Interviewer: What is the target?

Designer: A DUF4097 domain-containing protein from Sulfurisphaera, or possibly one domain of it.

Interviewer: And the site?

Designer: A strand of alternating acidic and hydrophobic residues, with neighbouring strands and loops. All structures and binding outcomes here are computer predictions, not measurements.

Interviewer: The target sequence is: MSIYLNDINGNVMLINTNTSVIKLNSVNGNIKAEDFYFFHGLIKTLNGNIELKNAIGNYLKASTTNGNIFMIVNKYFNLTYYLNTRNGDIEITALPSIRIVTYSGVTHPPPVIHVNTTNGNVDVNTI

The starting antibody Fv is: VH: QVQLVQSGAEVKKPGSSVKVSCKASGYNFTRRLSHWVRQAPGQGLEWMGWIRASEDYTQYNEKFKGRVTITADKSTSTAYMELSSLRSEDTAVYYCARLGLNGSYWGQGTTVTVSS VL: DIQMTQSPSSLSASVGDRVTITCKASQNVDKFLAWYQQKPGKAPKSLISSGSNLQSGVPSRFSGSGSGTDFTLTISSLQPEDFATYFCQQFLFPPHTFGQGTKVEIK

Predicted complex (target, then binder):
């Protein structure tokens, strides 16, 4: 049970999925994943935005370079969010029940989500 | 360049309300939080609450117990803070702000004086 | 609520002195800690963001360090224009609380 997508300019959308492995790659496309279950996931674009809503799983890494990363957390699923941007801002409205780490010097065991951008913002919200 | 411009000073009687405006420019107002902070004379800074206009999402400091209402007008990029049932201890300078990891931007402040 | 405790509450120093102000959070605020300078009748001025990021136009004698719960603002060589009140603020989780302030006065 795996979803593998490789694209250059296409937008990618996953809604209501339950897979063990997710691997999504684009260059210029936006990536949206909503209401999704995974054991391991890798989501990457270069110039597109990434939107993650209600992610439930063990390990996810999502990265872009010139796009924003927007998240709506599942407030009933406890995991660690590693957030990084080089030149943007990180804005958090999610309540203190989530664990936020913004530097790589601290490691927590899964379940974890790593998000990285260079020139975009990272927004983390509660529904 | 980020700029926050607030409405002018106000003198109010106890029991009345005040509504302070904050017009934002130089950034995506609707997608960023607008914060309200106040400072009584000779006192520290006190966070009052926020709004993000895109979702009309507000959060308030419980200290104000329903006396504060924060709103926004997306078409004018303006945030508003209304404080009701004013008391003399609400005499303060009220600031709007945009906070961020790469710096914070503050309005010039609005002096509200509550006296009989 | 996250409590922010500054030390000291006030200090007297001479021009040229090295000044150190600390800020302690009651729980982990990661790097979501800002330092402000405030002079009477003026809005707070942003000095340091994200614990150590020096704001544009702020002299290099100002520096910030720390992460997690313990943060320090340092003025390496105090100047006459640096006599002011300094505040820390956490902005990770609401309410976005401020320290009580540190008043730096001329000796």
């Amino acid at each position: 049970m795996s979803i593998y997508l490789n694209d250059i300019n296409g937008n990618v959308m996953l809604i209501n999925t339950n897979t063990s492995v997710i691997k999504l790659n684009s260059v210029n496309g936006n990536i949206k994943a909503e209401d999704f279950y995974f054991f391991h996931g890798l989501i990457k674009t270069l110039n597109g935005n990434i939107e993650l809503k209600n992610a439930i799983g063990n390990y996810l890494k999502a990265s872009t370079t010139n796009g924003n990363i927007f998240m709506i957390v599942n407030k009933y699923f406890n995991l660690t969010y590693y957030l990084n941007t080089r030149n943007g801002d990180i804005e958090i409205t999610a309540l203190p029940s989530i664990r936020i780490v913004t530097y790589s010097g601290v490691t927590h065991p899964p379940p974890v989500i790593h998000v990285n951008t260079t020139n975009g913002n990272v927004d983390v919200n509660t529904i | 360049q980020v700029q926050l411009v607030q409405s002018g000073a106000e003198v109010k009687k106890p029991g009345s309300s005040v509504k302070v405006s904050c017009k934002a420019s130089g950034y995506n107002f609707t997608r960023r939080l607008s914060h309200w902070v106040r400072q009584a004379p000779g006192q520290g800074l006190e966070w009052m609450g926020w709004i993000r206009a895109s979702e009309d999402y507000t959060q308030y400091n419980e200290k104000f117990k329903g006396r504060v209402t924060i709103t926004a007008d997306k078409s004018t990029s303006t945030a508003y803070m209304e404080l009701s049932s004013l008391r003399s201890e609400d005499t303060a300078v009220y600031y709007c702000a945009r906070l961020g990891l790469n710096g914070s931007y503050w309005g010039q402040g609005t002096t509200v004086t509550v006296s009989s | 609520d996250i409590q922010m405790t500054q030390s000291p509450s006030s200090l007297s120093a001479s021009v040229g002195d090295r000044v150190t102000i600390t800020c302690k959070a009651s729980q982990n605020v990661d790097k979501f800690l800002a330092w402000y300078q405030q002079k009477p009748g003026k809005a707070p001025k942003s000095l340091i963001s994200s614990g150590s990021n020096l704001q544009s136009g702020v002299p290099s004698r100002f520096s910030g360090s720390g992460s997690g719960t313990d943060f320090t603002l340092t003025i390496s060589s105090l100047q006459p224009e640096d006599f002011a009140t300094y505040f820390c603020q956490q902005f990770l989780f609401p309410p976005h609380t401020f320290g009580q302030g540190t008043k730096v006065e001329i000796k």

How do we name residues?

Designer: H: and L: mark the heavy and light chains, and target residues have no prefix. Numbering is sequential along each chain. Each step is compared with the template, the best design so far.

Interviewer: What does H:L33V/H:Y57E/H:R98F do?

Designer: H:L33 touches E91 and T93, H:Y57 rests on T93, and H:R98 forms a salt bridge with D89. Predicted binding is greatly reduced, and no reliable pose emerges. Removing a positive charge and adding a negative one may suit this acidic site poorly.

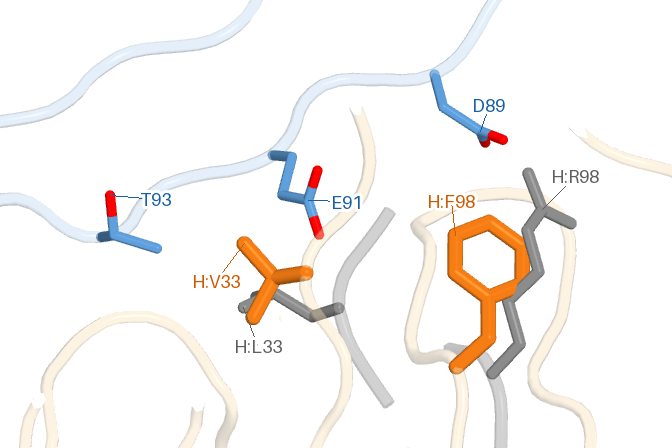
H:L33V and H:R98F near D89, E91 and T93, with old side chains gray, new ones orange and target residues blue. Throughout, dashed lines are the polar contacts of just the one model drawn; the discussion ignores those that don't recur across predictions.

Interviewer: And H:N102K/L:F91L/L:L92Y?

Designer: H:N102 hydrogen-bonds to G88 and D89, L:F91 has no stable contact, and L:L92 grazes I92 and I100. This greatly reduces predicted binding. The pose is uncertain, so blame cannot be assigned.

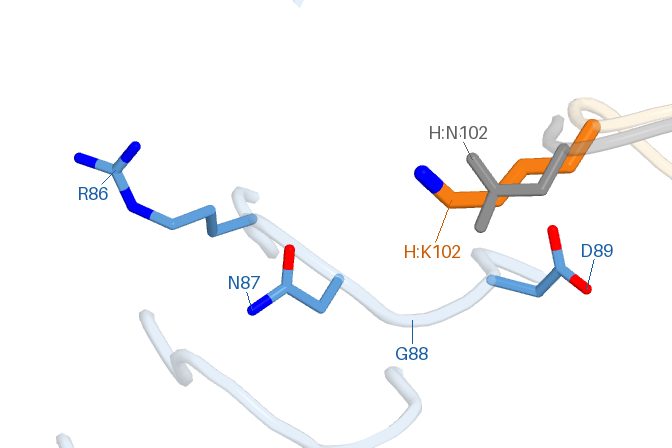
H:N102K beside target residues R86 to D89.

Interviewer: What about H:R32G/H:L33F?

Designer: H:R32 pairs with E91 and D123, while H:L33 packs against E91 and T93. Predicted binding is sharply reduced, with no dependable pose. Glycine cannot make those salt bridges, though the bulkier phenylalanine could also matter.

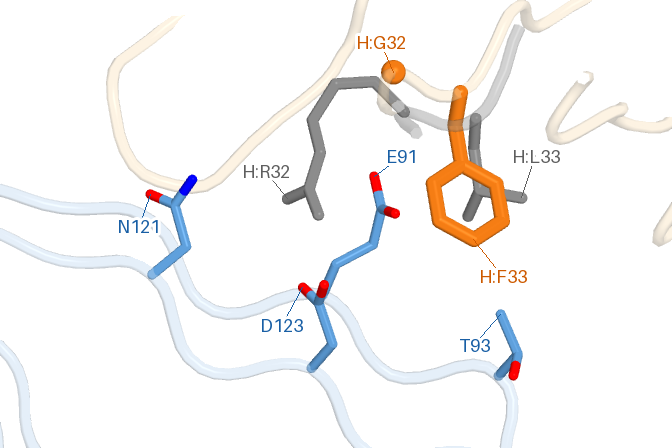
H:R32G/H:L33F laid onto the template's pose, with E91, T93 and D123.

Interviewer: How does L:F93Y/L:H96Y fare?

Designer: L:F93, in CDR-L3, lies against L95 and P96; L:H96 has no lasting contact. Predicted binding is reduced. The tyrosines hydrogen-bond to the backbones of I98 and I92 respectively, but H:Y57 leaves T93, and H:R32 trades D123 for D89. These mixed changes do not clearly explain the decline.

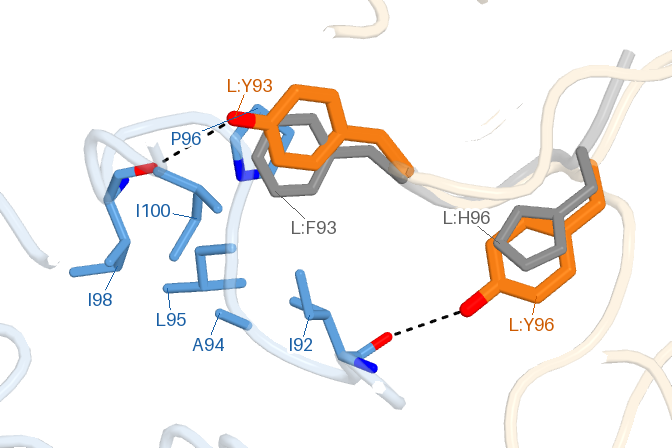
L:F93Y/L:H96Y near I92, L95, P96 and I98.

Interviewer: And H:R98F/H:N102G, both in CDR-H3?

Designer: H:R98 and H:N102 both contact D89, and the asparagine also reaches G88's backbone. The pair leaves predicted binding much reduced and the pose unresolved. Losing both polar side chains may loosen this end of the strand.

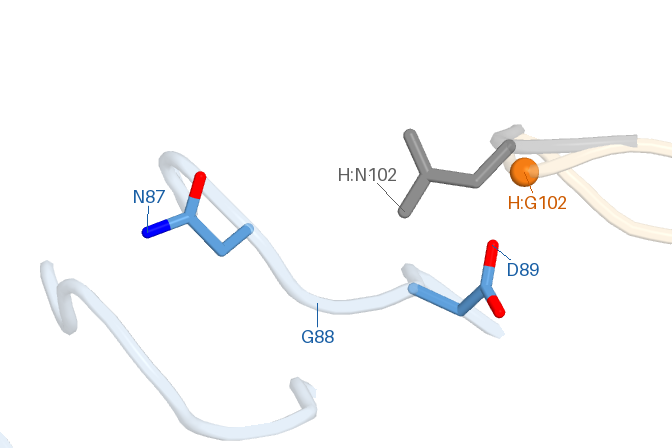
H:R98F/H:N102G overlaid on the template's pose, showing H:N102G beside N87, G88 and D89.

Interviewer: What happens with H:R31S/H:R98M?

Designer: H:R31 only brushes E91, and H:R98 bridges to D89. Predicted binding is essentially unchanged. Serine still brushes E91, methionine makes no stable contact, and H:R32 moves from D123 to D89, perhaps compensating. The H:R98 bridge therefore looks dispensable, and we keep the starting template.

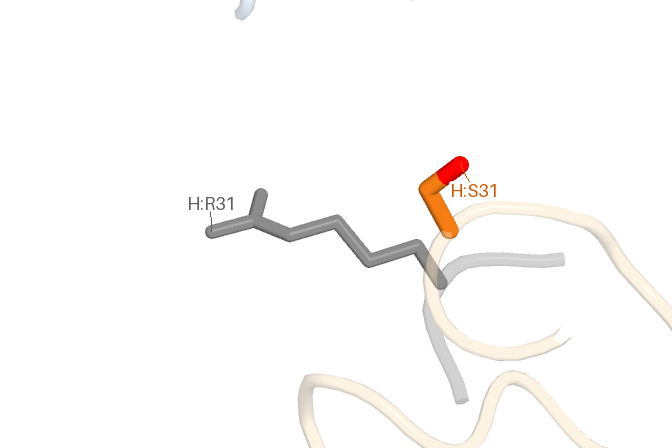
H:R31S, with no target residue close enough to draw.

Interviewer: What about H:Y57F/L:F32H?

Designer: H:Y57 touches T93, and L:F32, in CDR-L1, covers I90, I92 and T102. Here predicted binding is heavily reduced, without a trustworthy pose. Polar histidine may suit the isoleucines poorly, but the lost tyrosine hydroxyl is not tested alone.

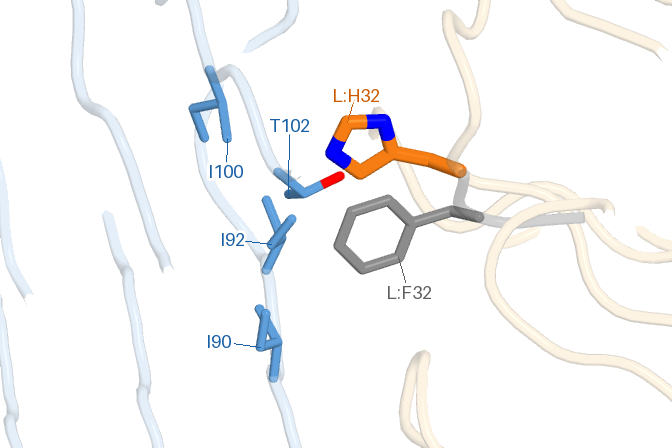
L:F32H facing I90, I92, I100 and T102.

Interviewer: And H:G100N/L:F32Y?

Designer: H:G100 grazes D89, and L:F32 sits on that same hydrophobic patch. Predicted binding is far weaker, and the placement is unclear. Both substitutions add bulk and polarity, possibly where there is little room.

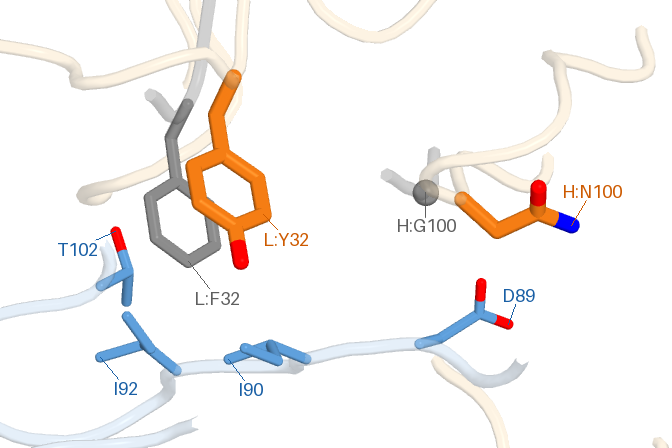
H:G100N/L:F32Y near D89, I90, I92 and T102.

Interviewer: What does H:R52G/H:R98K/L:F32L do?

Designer: H:R52 bridges to E91 and hydrogen-bonds to N125, H:R98 pairs with D89, and L:F32 covers the isoleucines. The result is greatly reduced predicted binding and no settled pose. Losing H:R52's polar contacts is one plausible cause.

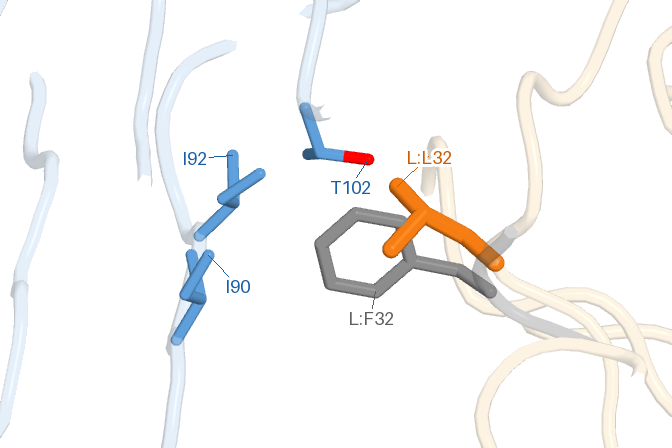
L:F32L laid onto the template's pose, with I90, I92 and T102.

Interviewer: And H:L33I/H:R52Y/H:Y57H?

Designer: H:L33 and H:Y57 touch T93, while H:L33 and H:R52 contact E91. Predicted binding is severely reduced, and the pose is unreliable. Again a positive charge leaves the acidic patch, though the other substitutions may contribute.

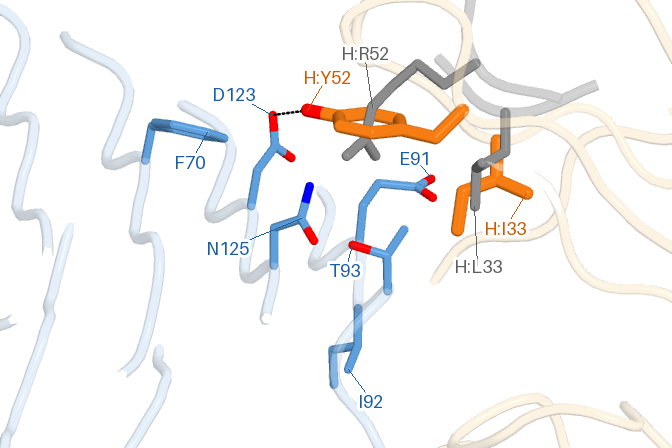
H:L33I and H:R52Y near E91, T93, D123 and N125.

Interviewer: How about H:L101S/L:F93Y/L:P94V?

Designer: H:L101 packs on I90 and bonds to D89 through its backbone. L:F93 touches L95 and P96, and L:P94 has no steady partner. Predicted binding is improved, and this becomes the template.

H:S101 hydrogen-bonds to I90's backbone, and L:Y93 to I98's. L:V94 packs against T93 and pairs backbone to backbone with A94, plausibly because valine has the amide hydrogen that proline lacks. H:R52 loses its E91 bridge, while H:W50 gains a bond to T93. L:F93Y also appears in an earlier, poorer variant, so its partners probably matter.

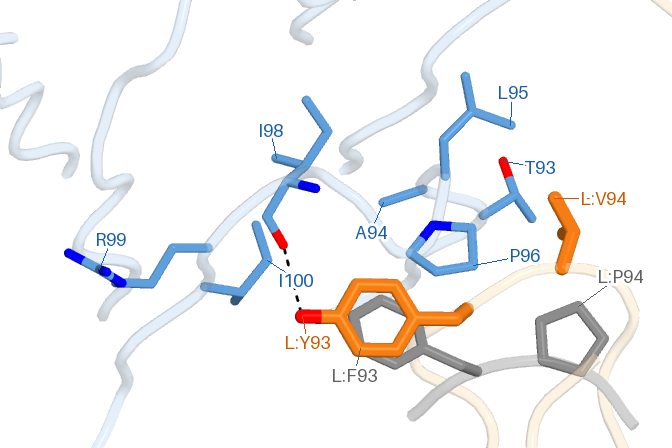
L:F93Y and L:P94V beside T93, A94, L95, P96 and I98.

Interviewer: From there, what does L:N28L/L:D30W/L:F32V do?

Designer: L:N28 has no stable contact, L:D30 touches V101 and hydrogen-bonds to T102, and L:F32 covers I90, I92 and T102. Predicted binding is strongly reduced, with no credible pose. Tryptophan probably cannot reproduce aspartate's bonds, and valine may be too short for the patch.

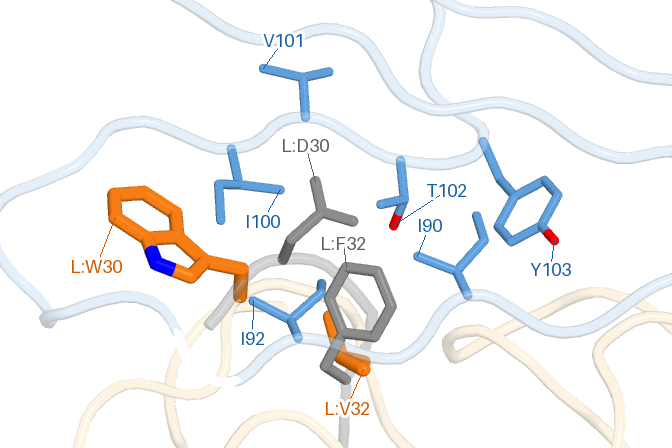
L:D30W and L:F32V near I90, I92, V101 and T102.

Interviewer: And H:E55K/L:F32M?

Designer: H:E55, in CDR-H2, sits near the like-charged E51, and L:F32 still covers its patch. Together they improve predicted binding, giving a new template. H:K55 forms a salt bridge with E51, despite lying near the target's K32, and L:M32 keeps contact with I90 and I92. Turning repulsion into attraction likely helps, and flexible methionine seems tolerated, but their effects are not separated.

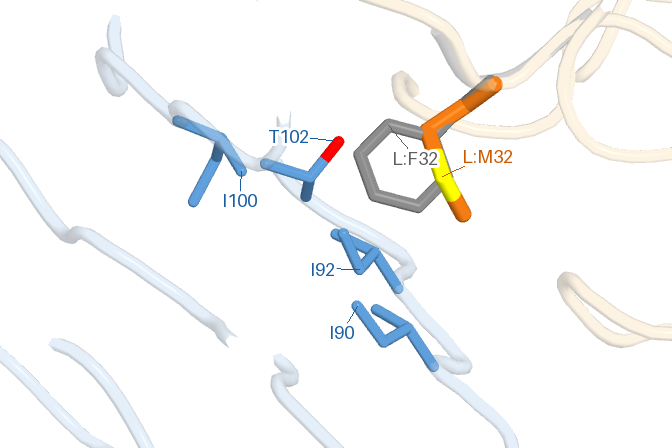
L:F32M beside I90, I92, I100 and T102.

Interviewer: What about H:R32I/L:L92A?

Designer: H:R32 now bridges to D89 and E91. L:L92 packs on I92 and I100 and pairs with A94's backbone. Predicted binding is greatly reduced, so the template stays. Isoleucine merely skims E91 and N121, and alanine hardly reaches I92 and A94. The design seems to lose a charged anchor and a hydrophobic one together.

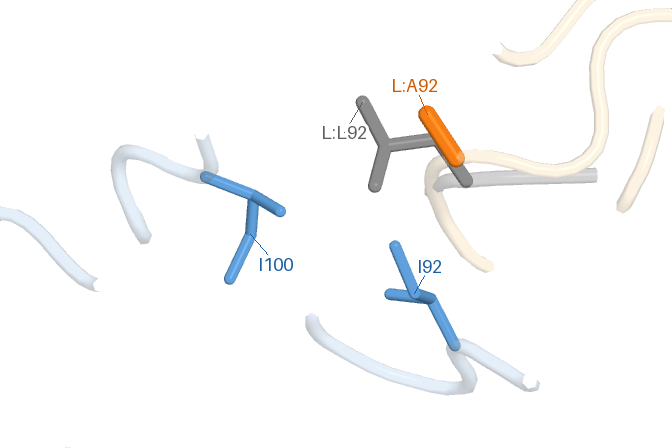
L:L92A near I92 and I100.

Interviewer: And L:F91I/L:H96Y?

Designer: L:F91 lightly touches I90 and I92, and L:H96 grazes I92 and T93. Predicted binding is improved, and both substitutions are kept. L:I91 stays marginal, while L:Y96 hydrogen-bonds to I92's backbone and packs against T93, although H:L33 loses E91 and H:R52 loses N125. The tyrosine's reach may help, but it is also part of an earlier decline, so its value probably depends on the surrounding residues.

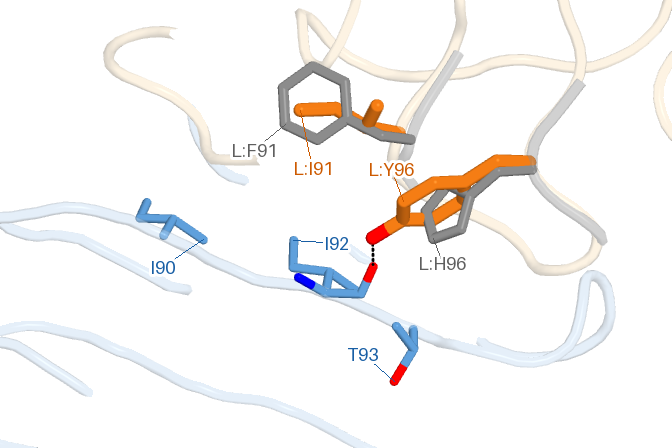
L:F91I/L:H96Y near I90, I92 and T93.

Interviewer: Which design is best overall?

Designer: This last one, carrying H:E55K/H:L101S/L:F32M/L:F91I/L:F93Y/L:P94V/L:H96Y. Its predicted binding is greatly improved over the start, with a confidently modelled interface.

Its sequence is: VH: QVQLVQSGAEVKKPGSSVKVSCKASGYNFTRRLSHWVRQAPGQGLEWMGWIRASKDYTQYNEKFKGRVTITADKSTSTAYMELSSLRSEDTAVYYCARLGSNGSYWGQGTTVTVSS VL: DIQMTQSPSSLSASVGDRVTITCKASQNVDKMLAWYQQKPGKAPKSLISSGSNLQSGVPSRFSGSGSGTDFTLTISSLQPEDFATYFCQQILYVPYTFGQGTKVEIK

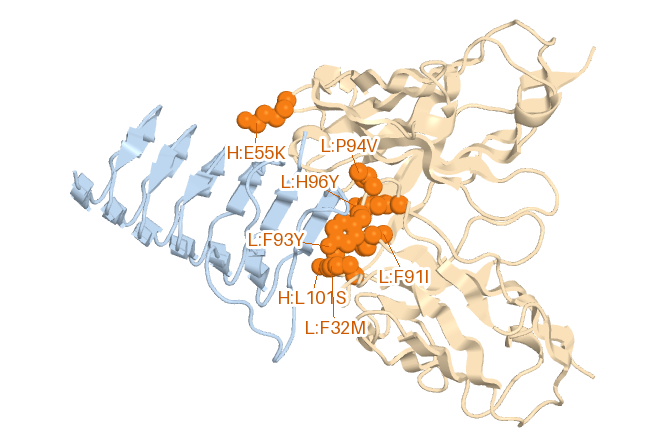
The final complex, with the target pale blue, the binder pale orange and side chains that differ from the start as orange spheres.

Interviewer: So what does this target want?

Designer: The predictions favor positive side chains facing its acids: H:R32 at D89 and E91, H:R52 at D123, and H:K55 at E51. They favor hydrogen bonds to the exposed backbone from G88 to A94, supplied by small polar H:S101 and H:N102, the main chains of L:L92 and L:V94, and L:Y96. L:Y93 and L:D30 extend that bonding to I98 and T102. Nonpolar L:M32 and L:L92 cover I92, while aromatic H:W50 and H:Y57 pack around I127.

The predictions argue against stripping the charge from H:R32 or H:R52, shortening L:L92, placing a polar ring at L:32, or leaving an acid facing E51. Because every step combines substitutions, these preferences remain inferences.